Scientist: How does a binder grip a surface that offers small hydrocarbon side chains, exposed loop backbone and charged helical residues side by side? That is the problem at this site on a DUF2380 domain-containing protein from Acidobacteriota. Our binder is a nanobody, and numbering runs sequentially along each chain, with no antibody scheme.

The target sequence, possibly one domain of the protein, is: MRRASVWLVMVCALSGCASDPVPFTDAKAQTLEFIGWEQEIRLTPQQEAVKRAALEALPAACCGDNSAYTCCCPCNLSRSIWGLSQYLVAKQNYSASQVKDKVSEWVAFVNPKGFSGDSCYRGGCPRPFSENGCGGMNPNQVSF

The starting nanobody is: EVQLVESGGGLVQAGGSLRLSCVASGIDISSHWLAWYRQPPGNERDWVATIVNEREYYADSVKGRFTVSRDNAKNTLYLQMNSLEPEDTATYYCWDFQYNIWGQGTLVTVSS

Co-folded model of the target and the binder:
């Protein structure tokens, strides 16, 4: 019997970490995984409306005159946000509010310093995450 | 309507401590990505710390000295600053990612 696990699960379940369908642990590996979800997961019009509502409520991390839904370049960060959102809506039945919060956690995990609002316009799309960039433009190769 | 207001800045001797507060109004920040930044005199704004859910992140220059925390009941973000150094002198700002809003800043001066 896992009494210590029950205690940890109960505490994490109240905070959501143990029941989290997508725990963030590896920015590089999970960026690639989420980009794959963007390519694989197709949304119904109703599901697309949920994704749109969530992501239009967030600023684009890299360009201050766009939302996270549109973003000014299809960089690896943007693709990962779209793919994560698609998975949460289609496979986990997340609401727009839940997607918004989970995506915010993802962007903070990838770059806890945050991005300047003009990263995209300052050449950020091809730069690695470590240089306040968006992880590159090649969906098969994330630049760290 | 939506506001972040920092307080708790002031003059402190090197080695001392301060606690900054950032009170949010018009929004519930309990699940938000919140951060502290600072702008030293004559310099650019630098990241200090981030809190989102159970995760805390710190700039290397403040690790072990500063602690970010949140009180959901008071809708308030905190920065506990210990072992302050003159290099910590700056205006400190809080930031909410979801609304992309900043506070007005609170000045911290660390005298040697």
């Amino acid at each position: 019997m896992r009494r210590a696990s029950v205690w940890l699960v109960m505490v994490c379940a109240l905070s959501g970490c143990a029941s989290d369908p997508v725990p963030f642990t590896d920015a590089k590996a999970q960026t690639l995984e989420f980009i794959g979800w963007e390519q694989e997961i197709r949304l119904t019009p109703q599901q697309e409306a949920v994704k749109r509502a969530a992501l239009e409520a967030l600023p684009a991390a890299c360009c201050g005159d766009n939302s996270a839904y549109t973003c000014c370049c299809p960089c690896n960060l943007s693709r990962s946000i779209w793919g994560l959102s698609q998975y949460l809506v289609a496979k986990q039945n997340y609401s727009a509010s839940q997607v918004k919060d989970k995506v915010s956690e993802w962007v903070a995990f990838v770059n806890p310093k945050g991005f300047s609002g003009d990263s995209c316009y300052r050449g950020g799309c091809p730069r690695p995450f470590s240089e306040n960039g968006c992880g590159g433009m090649n969906p098969n190769q994330v630049s760290f | 309507e939506v506001q972040l207001v920092e307080s708790g800045g002031g003059l402190v001797q090197a080695g001392g401590s301060l606690r900054l507060s950032c009170v949010a109004s018009g929004i519930d920040i309990s699940s938000h990505w919140l951060a502290w930044y600072r702008q030293p005199p004559g310099n650019e704004r630098d990241w200090v710390a981030t809190i989102v859910n159970e995760r805390e992140y710190y700039a290397d220059s403040v690790k072990g000295r500063f602690t970010v925390s949140r009180d959901n009941a008071k809708n308030t973000l905190y920065l506990q600053m210990n072992s302050l150094e003159p290099e910590d002198t700056a205006t400190y700002y809080c930031w909410d990612f979801q609304y992309n809003i900043w506070g007005q800043g609170t000045l911290v001066t660390v005298s040697s």

Colleague: All the structures and outcomes here are computed, with binding judged by scoring predicted complexes, so nothing is measured. Each trial is compared with the best design so far, which we call the reference.

Scientist: What happens with Q to V at position 98, in the binder's CDR3?

Colleague: The swap is predicted to boost binding, and it enters the reference. Q98 lies against the target's L58 and K100 and hydrogen-bonds to S104, whereas valine only grazes that area. Those losses don't explain a gain. The binder may settle differently, since its V52 now reaches target A108 and its R55 reaches E105.

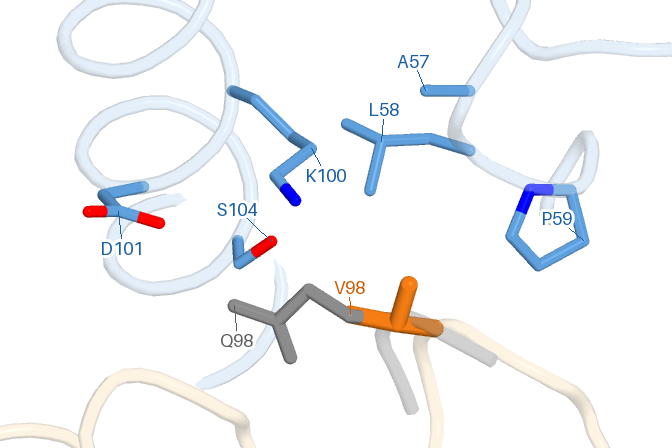
Q to V at position 98, with the old side chain in gray, the new one in orange, and target residues including L58, K100 and S104 in blue. These views use one predicted model apiece and draw its polar contacts as dashes; the text goes by what most predictions agree on, which may be fewer bonds.

Scientist: And F to L at position 97, next door?

Colleague: Predicted binding is much weaker, so the reference stands. F97 rests on the target's P59 and S104. With leucine there is no reliable model of the complex, so the cause is unclear.

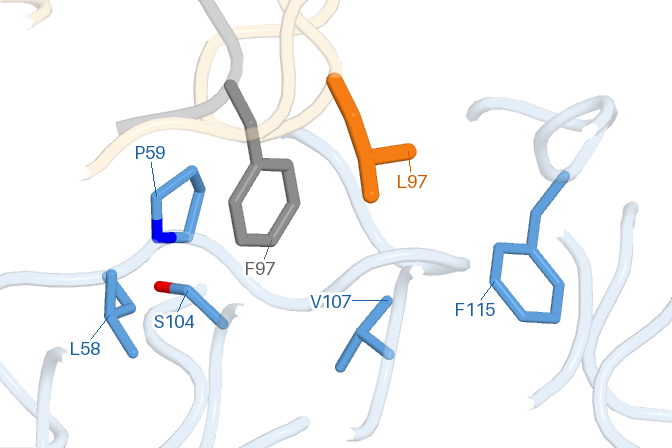
F to L at position 97, near target P59, S104 and V107.

Scientist: What about W to Y at position 33, in CDR1, together with F to N at position 97?

Colleague: The pair comes out far behind in the prediction and is dropped. W33 covers the target's V107, A108, P112 and G114, while F97 meets P59 and S104. Both contact patches change at once and no dependable placement emerges, so this trial can't apportion the blame.

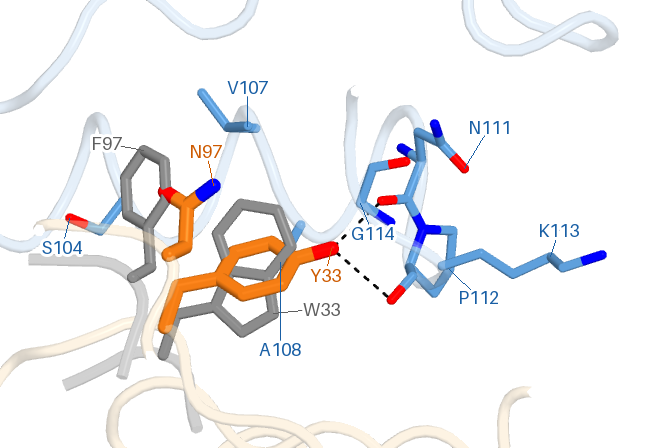
W to Y at position 33 and F to N at position 97, with target S104, V107, A108 and P112.

Scientist: How does W to F at position 33 fare?

Colleague: The predicted effect is strongly positive, and F33 joins the reference. Phenylalanine covers the same target residues as tryptophan. Around it, the binder's Y57 gains contact with A108, W95 with G114, and F97 trades S104 for V107. I infer that the smaller ring fills this largely nonpolar patch while letting its neighbours settle closer.

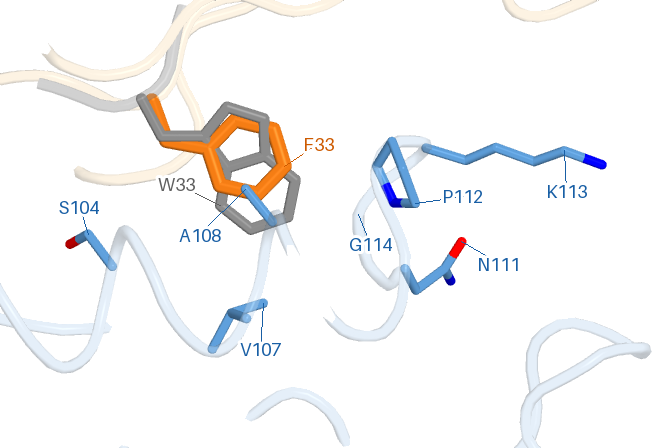
W to F at position 33, beside target V107, A108, P112 and G114.

Scientist: What does N to E at position 53, in CDR2, do?

Colleague: It is inferior by the score, and N53 stays. Asparagine sits against the target's E105 and hydrogen-bonds to it. Glutamate still touches E105 but loses the bond and brings negative charge close to both E105 and D101. Repulsion is the likely cost.

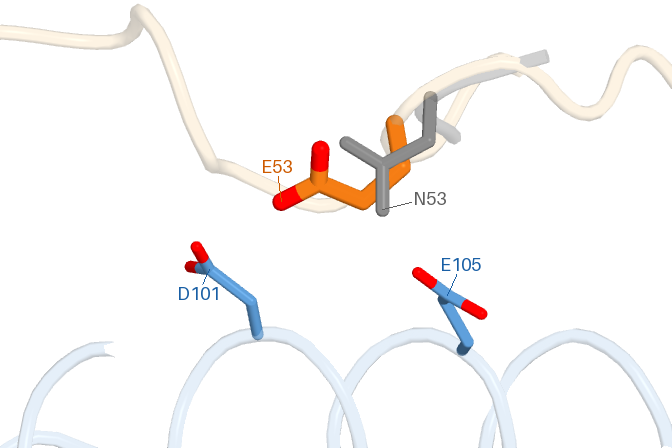
N to E at position 53, facing target D101 and E105.

Scientist: Suppose we take F to R at position 33?

Colleague: That is predicted to diminish binding sharply, so we keep F33. The ring's contacts with the target's V107, A108, P112 and G114 give way to an uncertain docking. Presumably a charged, flexible side chain is costly to bury where there is no acidic partner.

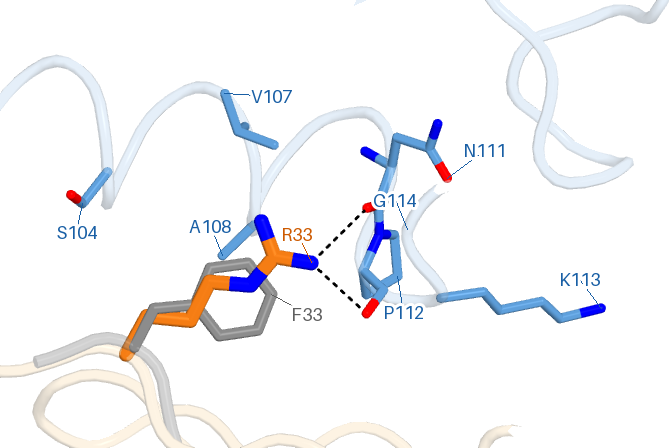
F to R at position 33, with target V107, A108, P112 and G114.

Scientist: And F to P at position 33 with Y to L at position 57, in CDR2?

Colleague: Together they are far inferior by the score, and neither is kept. In the reference, F33 and Y57 both lean on the target's A108 and P112, and Y57 also meets F109. The variant has no trustworthy bound arrangement. Losing both rings could strip that surface of cover, and proline may distort the backbone, but the effects can't be separated.

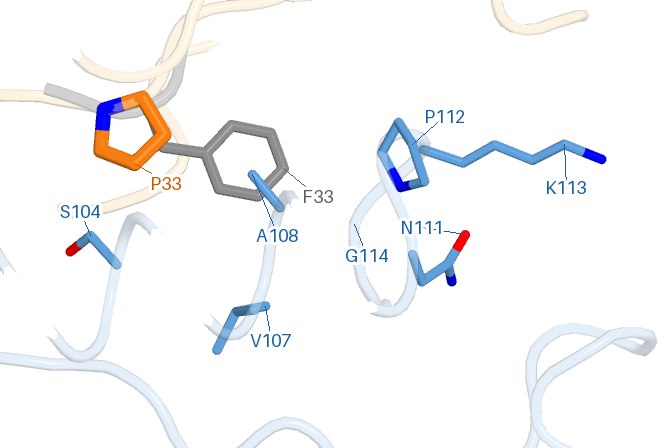
F to P at position 33, with the variant laid onto the earlier design's pose near target V107, A108 and P112.

Scientist: What about Y to R at position 57?

Colleague: The predicted effect is strongly negative, leaving the reference as it is. Tyrosine lies across the target's A108, F109 and P112, while the arginine variant can't be placed with confidence. A broad ring probably suits these nonpolar residues better than a charged chain does.

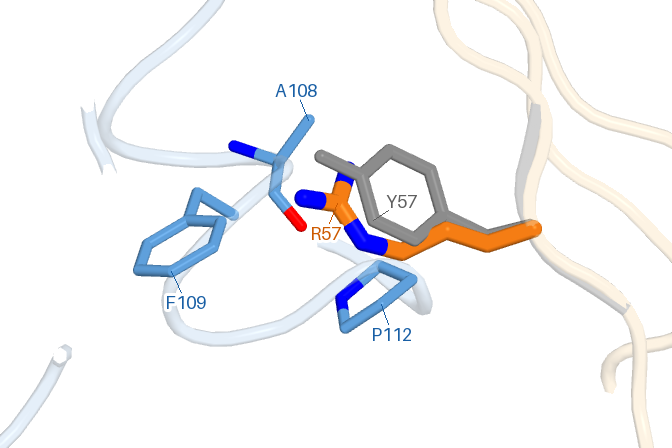
Y to R at position 57, with the variant laid onto the earlier design's pose beside target A108, F109 and P112.

Scientist: How about S to Y at position 31, in CDR1?

Colleague: It comes out behind in the prediction, so serine remains. In this reference S31 only brushes the target's D101, and tyrosine does no more. The binder's V52 picks up contact with S104, but nothing in these contacts accounts for the decline.

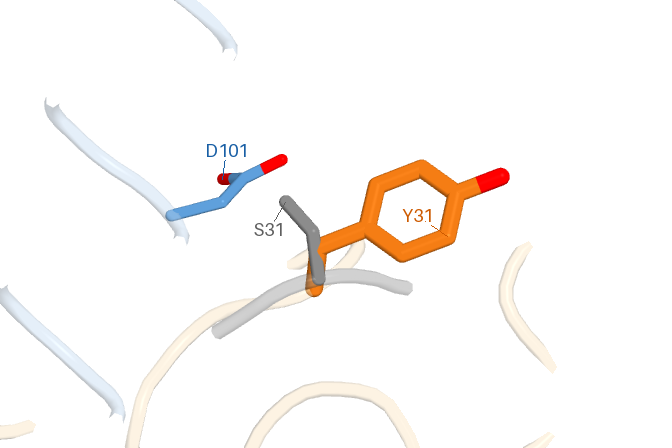
S to Y at position 31, near target D101.

Scientist: What does F to N at position 97 do on its own?

Colleague: Predicted binding is about the same, and the reference keeps F97. Asparagine gives up packing on the target's P59 and V107 but hydrogen-bonds to the backbone of F115. Elsewhere, the binder's V52 gains S104, T50 loses its packing on P112, and R55 loses its bond to the F24 backbone and approaches the like-charged K102. Gains and losses may cancel. So a ring is dispensable here, at least alongside F33; the earlier leucine and asparagine variants had other residues at 33.

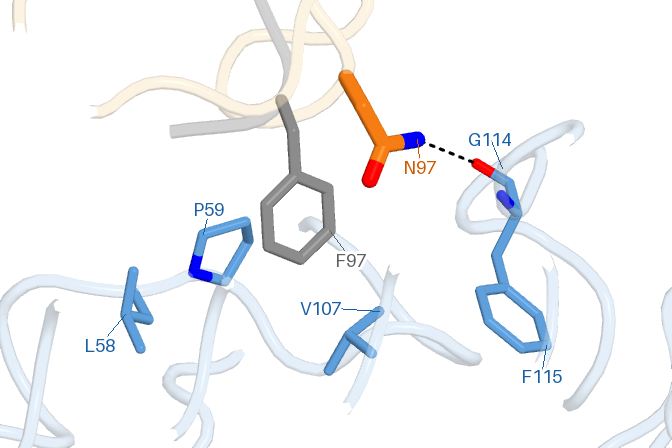
F to N at position 97, with target P59, V107 and F115.

Scientist: And R to K at position 55, in CDR2, plus F to W at position 97?

Colleague: Predicted binding is stronger, and both swaps pass into the reference. R55 hydrogen-bonds to the backbone of target F24, whereas lysine merely skims E105. W97 keeps phenylalanine's partners, P59 and V107, and the binder's V52 gains S104. The larger ring may cover its patch more fully, but neither swap is tested alone, so the credit belongs to the pair.

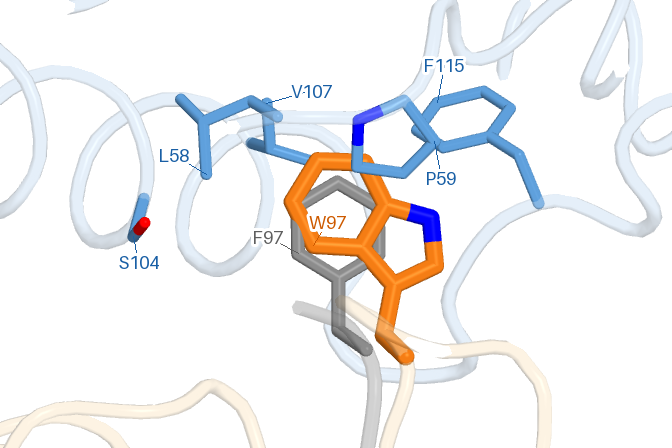
F to W at position 97, beside target P59 and V107.

Scientist: What follows from S to H at position 31 with N to H at position 53?

Colleague: They come out level in the prediction and aren't adopted. In the current reference, S31 hydrogen-bonds to the target's D101, and N53 bonds to E105 and the D101 backbone. H31 keeps its bond and adds packing on D101. H53 keeps the E105 bond and packing but replaces the backbone bond with packing on D101. Histidine can donate hydrogen bonds too, so the pair seems to do much the same job.

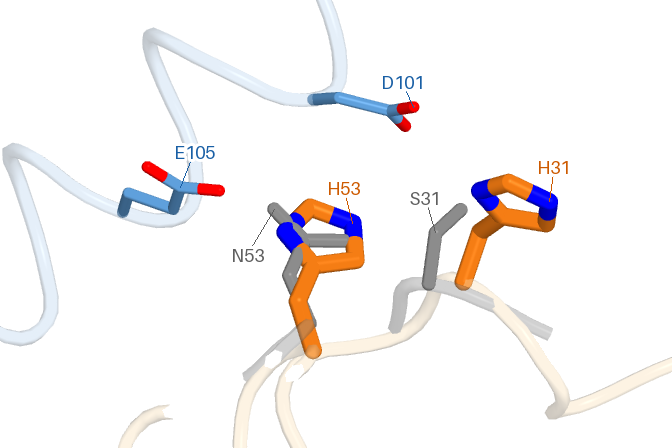
N to H at position 53 and S to H at position 31, facing target D101 and E105.

Scientist: How does Y to R at position 57 fare in this reference?

Colleague: It comes out far behind in the prediction, and Y57 stays. This time there are contacts to inspect: arginine hydrogen-bonds to the backbone of target F109 and still touches P112, but loses tyrosine's packing on A108 and F109. Apparently the new bond can't repay the lost nonpolar contact.

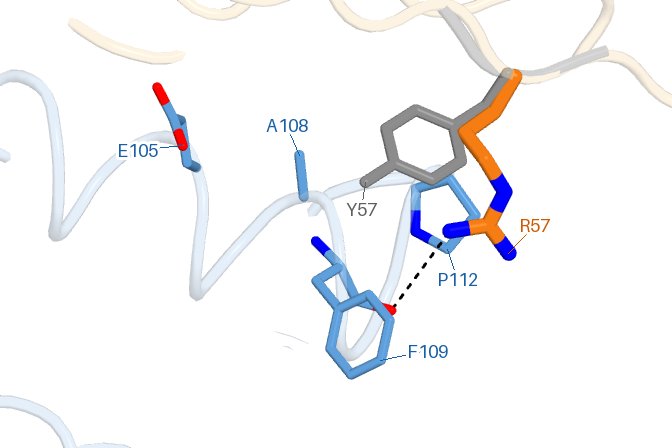
Y to R at position 57, with target A108, F109 and P112.

Scientist: And N to E at position 53, in the same background?

Colleague: The swap is predicted to diminish binding, as before, and is set aside. Asparagine's bonds to the target's E105 and D101 backbone vanish, along with its packing on E105. Glutamate is left near the negative D101, which again suggests repulsion.

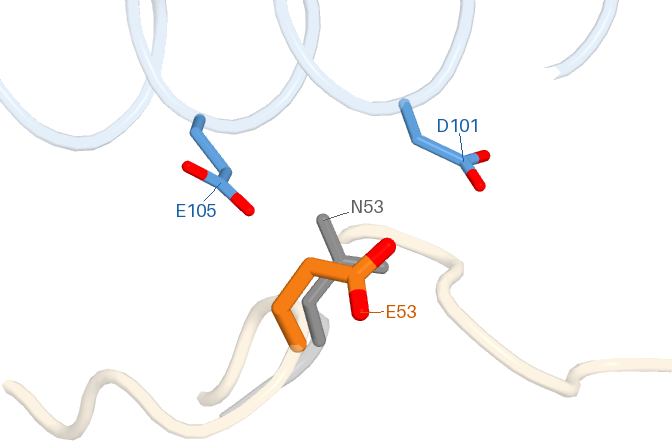
N to E at position 53, near target D101 and E105.

Scientist: What about E to K at position 54, also in CDR2?

Colleague: The predicted effect is neutral, so E54 is retained. It sits near the target's E105, and reversing the charge might seem helpful, but lysine finds no lasting partner. This position is probably too peripheral for its charge to matter much.

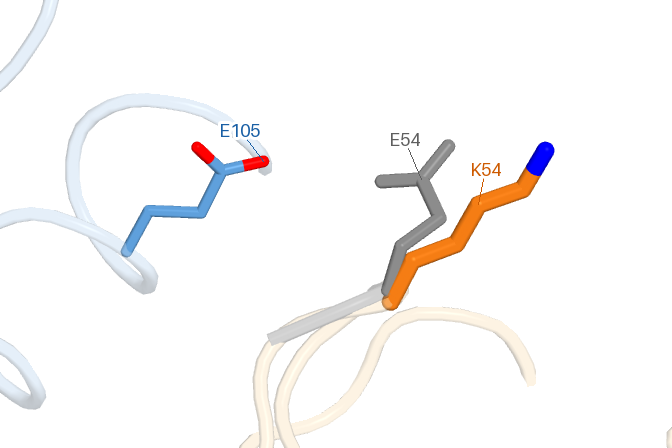
E to K at position 54, near target E105.

Scientist: What happens with F to Y at position 33?

Colleague: Predicted binding is weaker, and the reference is unchanged. Tyrosine still rests on the target's V107 and A108, but exchanges packing on P112 and G114 for hydrogen bonds to the backbone of N111, P112 and G114. A hydroxyl must shed water to make such bonds, and they seem to be worth less here than the plain ring's fit.

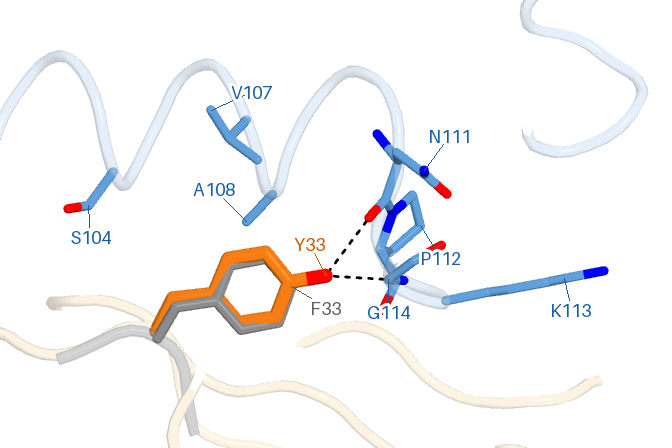
F to Y at position 33, with target V107, A108, N111, P112 and G114.

Scientist: And N to G at position 53?

Colleague: It is about equal by the score, so asparagine stays. Glycine loses the bonds to the target's D101 backbone and E105, keeping only faint contact with E105. Those bonds therefore seem to add little net benefit, which points to glutamate's charge as the source of its penalty.

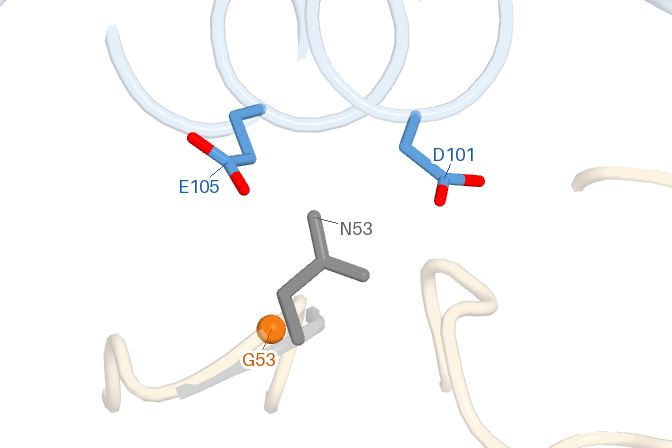
N to G at position 53, beside target D101 and E105.

Scientist: How about S to A at position 31 with F to M at position 33?

Colleague: The predicted effect is negative, and neither is carried forward. Alanine can't make serine's hydrogen bond to target D101. Methionine keeps A108 and P112 but lets go of V107 and G114. Either loss could contribute, and the trial doesn't separate them.

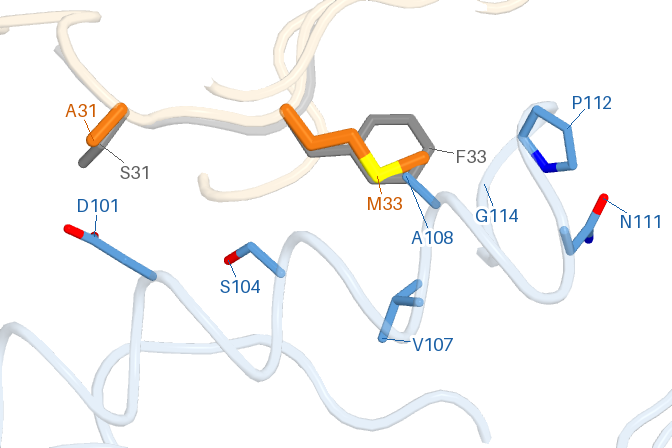
F to M at position 33 and S to A at position 31, with target D101, V107, A108, P112 and G114.

Scientist: Which design is the best overall?

Colleague: The one with F33, K55, W97 and V98. Its predicted binding is much stronger than the starting nanobody's, and its interface is modelled with confidence.

Its sequence is: EVQLVESGGGLVQAGGSLRLSCVASGIDISSHFLAWYRQPPGNERDWVATIVNEKEYYADSVKGRFTVSRDNAKNTLYLQMNSLEPEDTATYYCWDWVYNIWGQGTLVTVSS

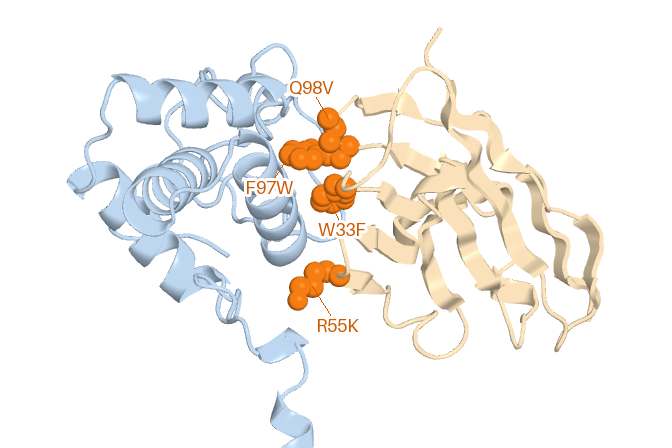
The whole final complex, with the target in pale blue, the binder in pale orange and side chains that differ from the start as orange spheres.

Scientist: So what does this target want from a binder?

Colleague: The predictions favor aromatic cover over the target's stretch from V107 to G114. At binder position 33, phenylalanine does best, ahead of tryptophan and tyrosine. At 57, they favor keeping tyrosine against A108, F109 and P112. The framework's Y37 and W47, with T50 in CDR2, hydrogen-bond to the backbone of target P112 and K113, while binder V52 and W95 add packing, though none of these is varied.

Position 97 accepts either a ring on the target's P59 and V107 or an asparagine bonded to its backbone, with tryptophan favored in combination with K55. At 98, valine is preferred to glutamine despite making little contact. Facing the acidic D101 and E105, the predictions favor keeping serine at 31 and an uncharged residue at 53, while 54 tolerates either charge. They argue against arginine at 33 or 57, glutamate at 53 and tyrosine at 31, and against trading ring packing at 33 or 57 for extra hydrogen bonds.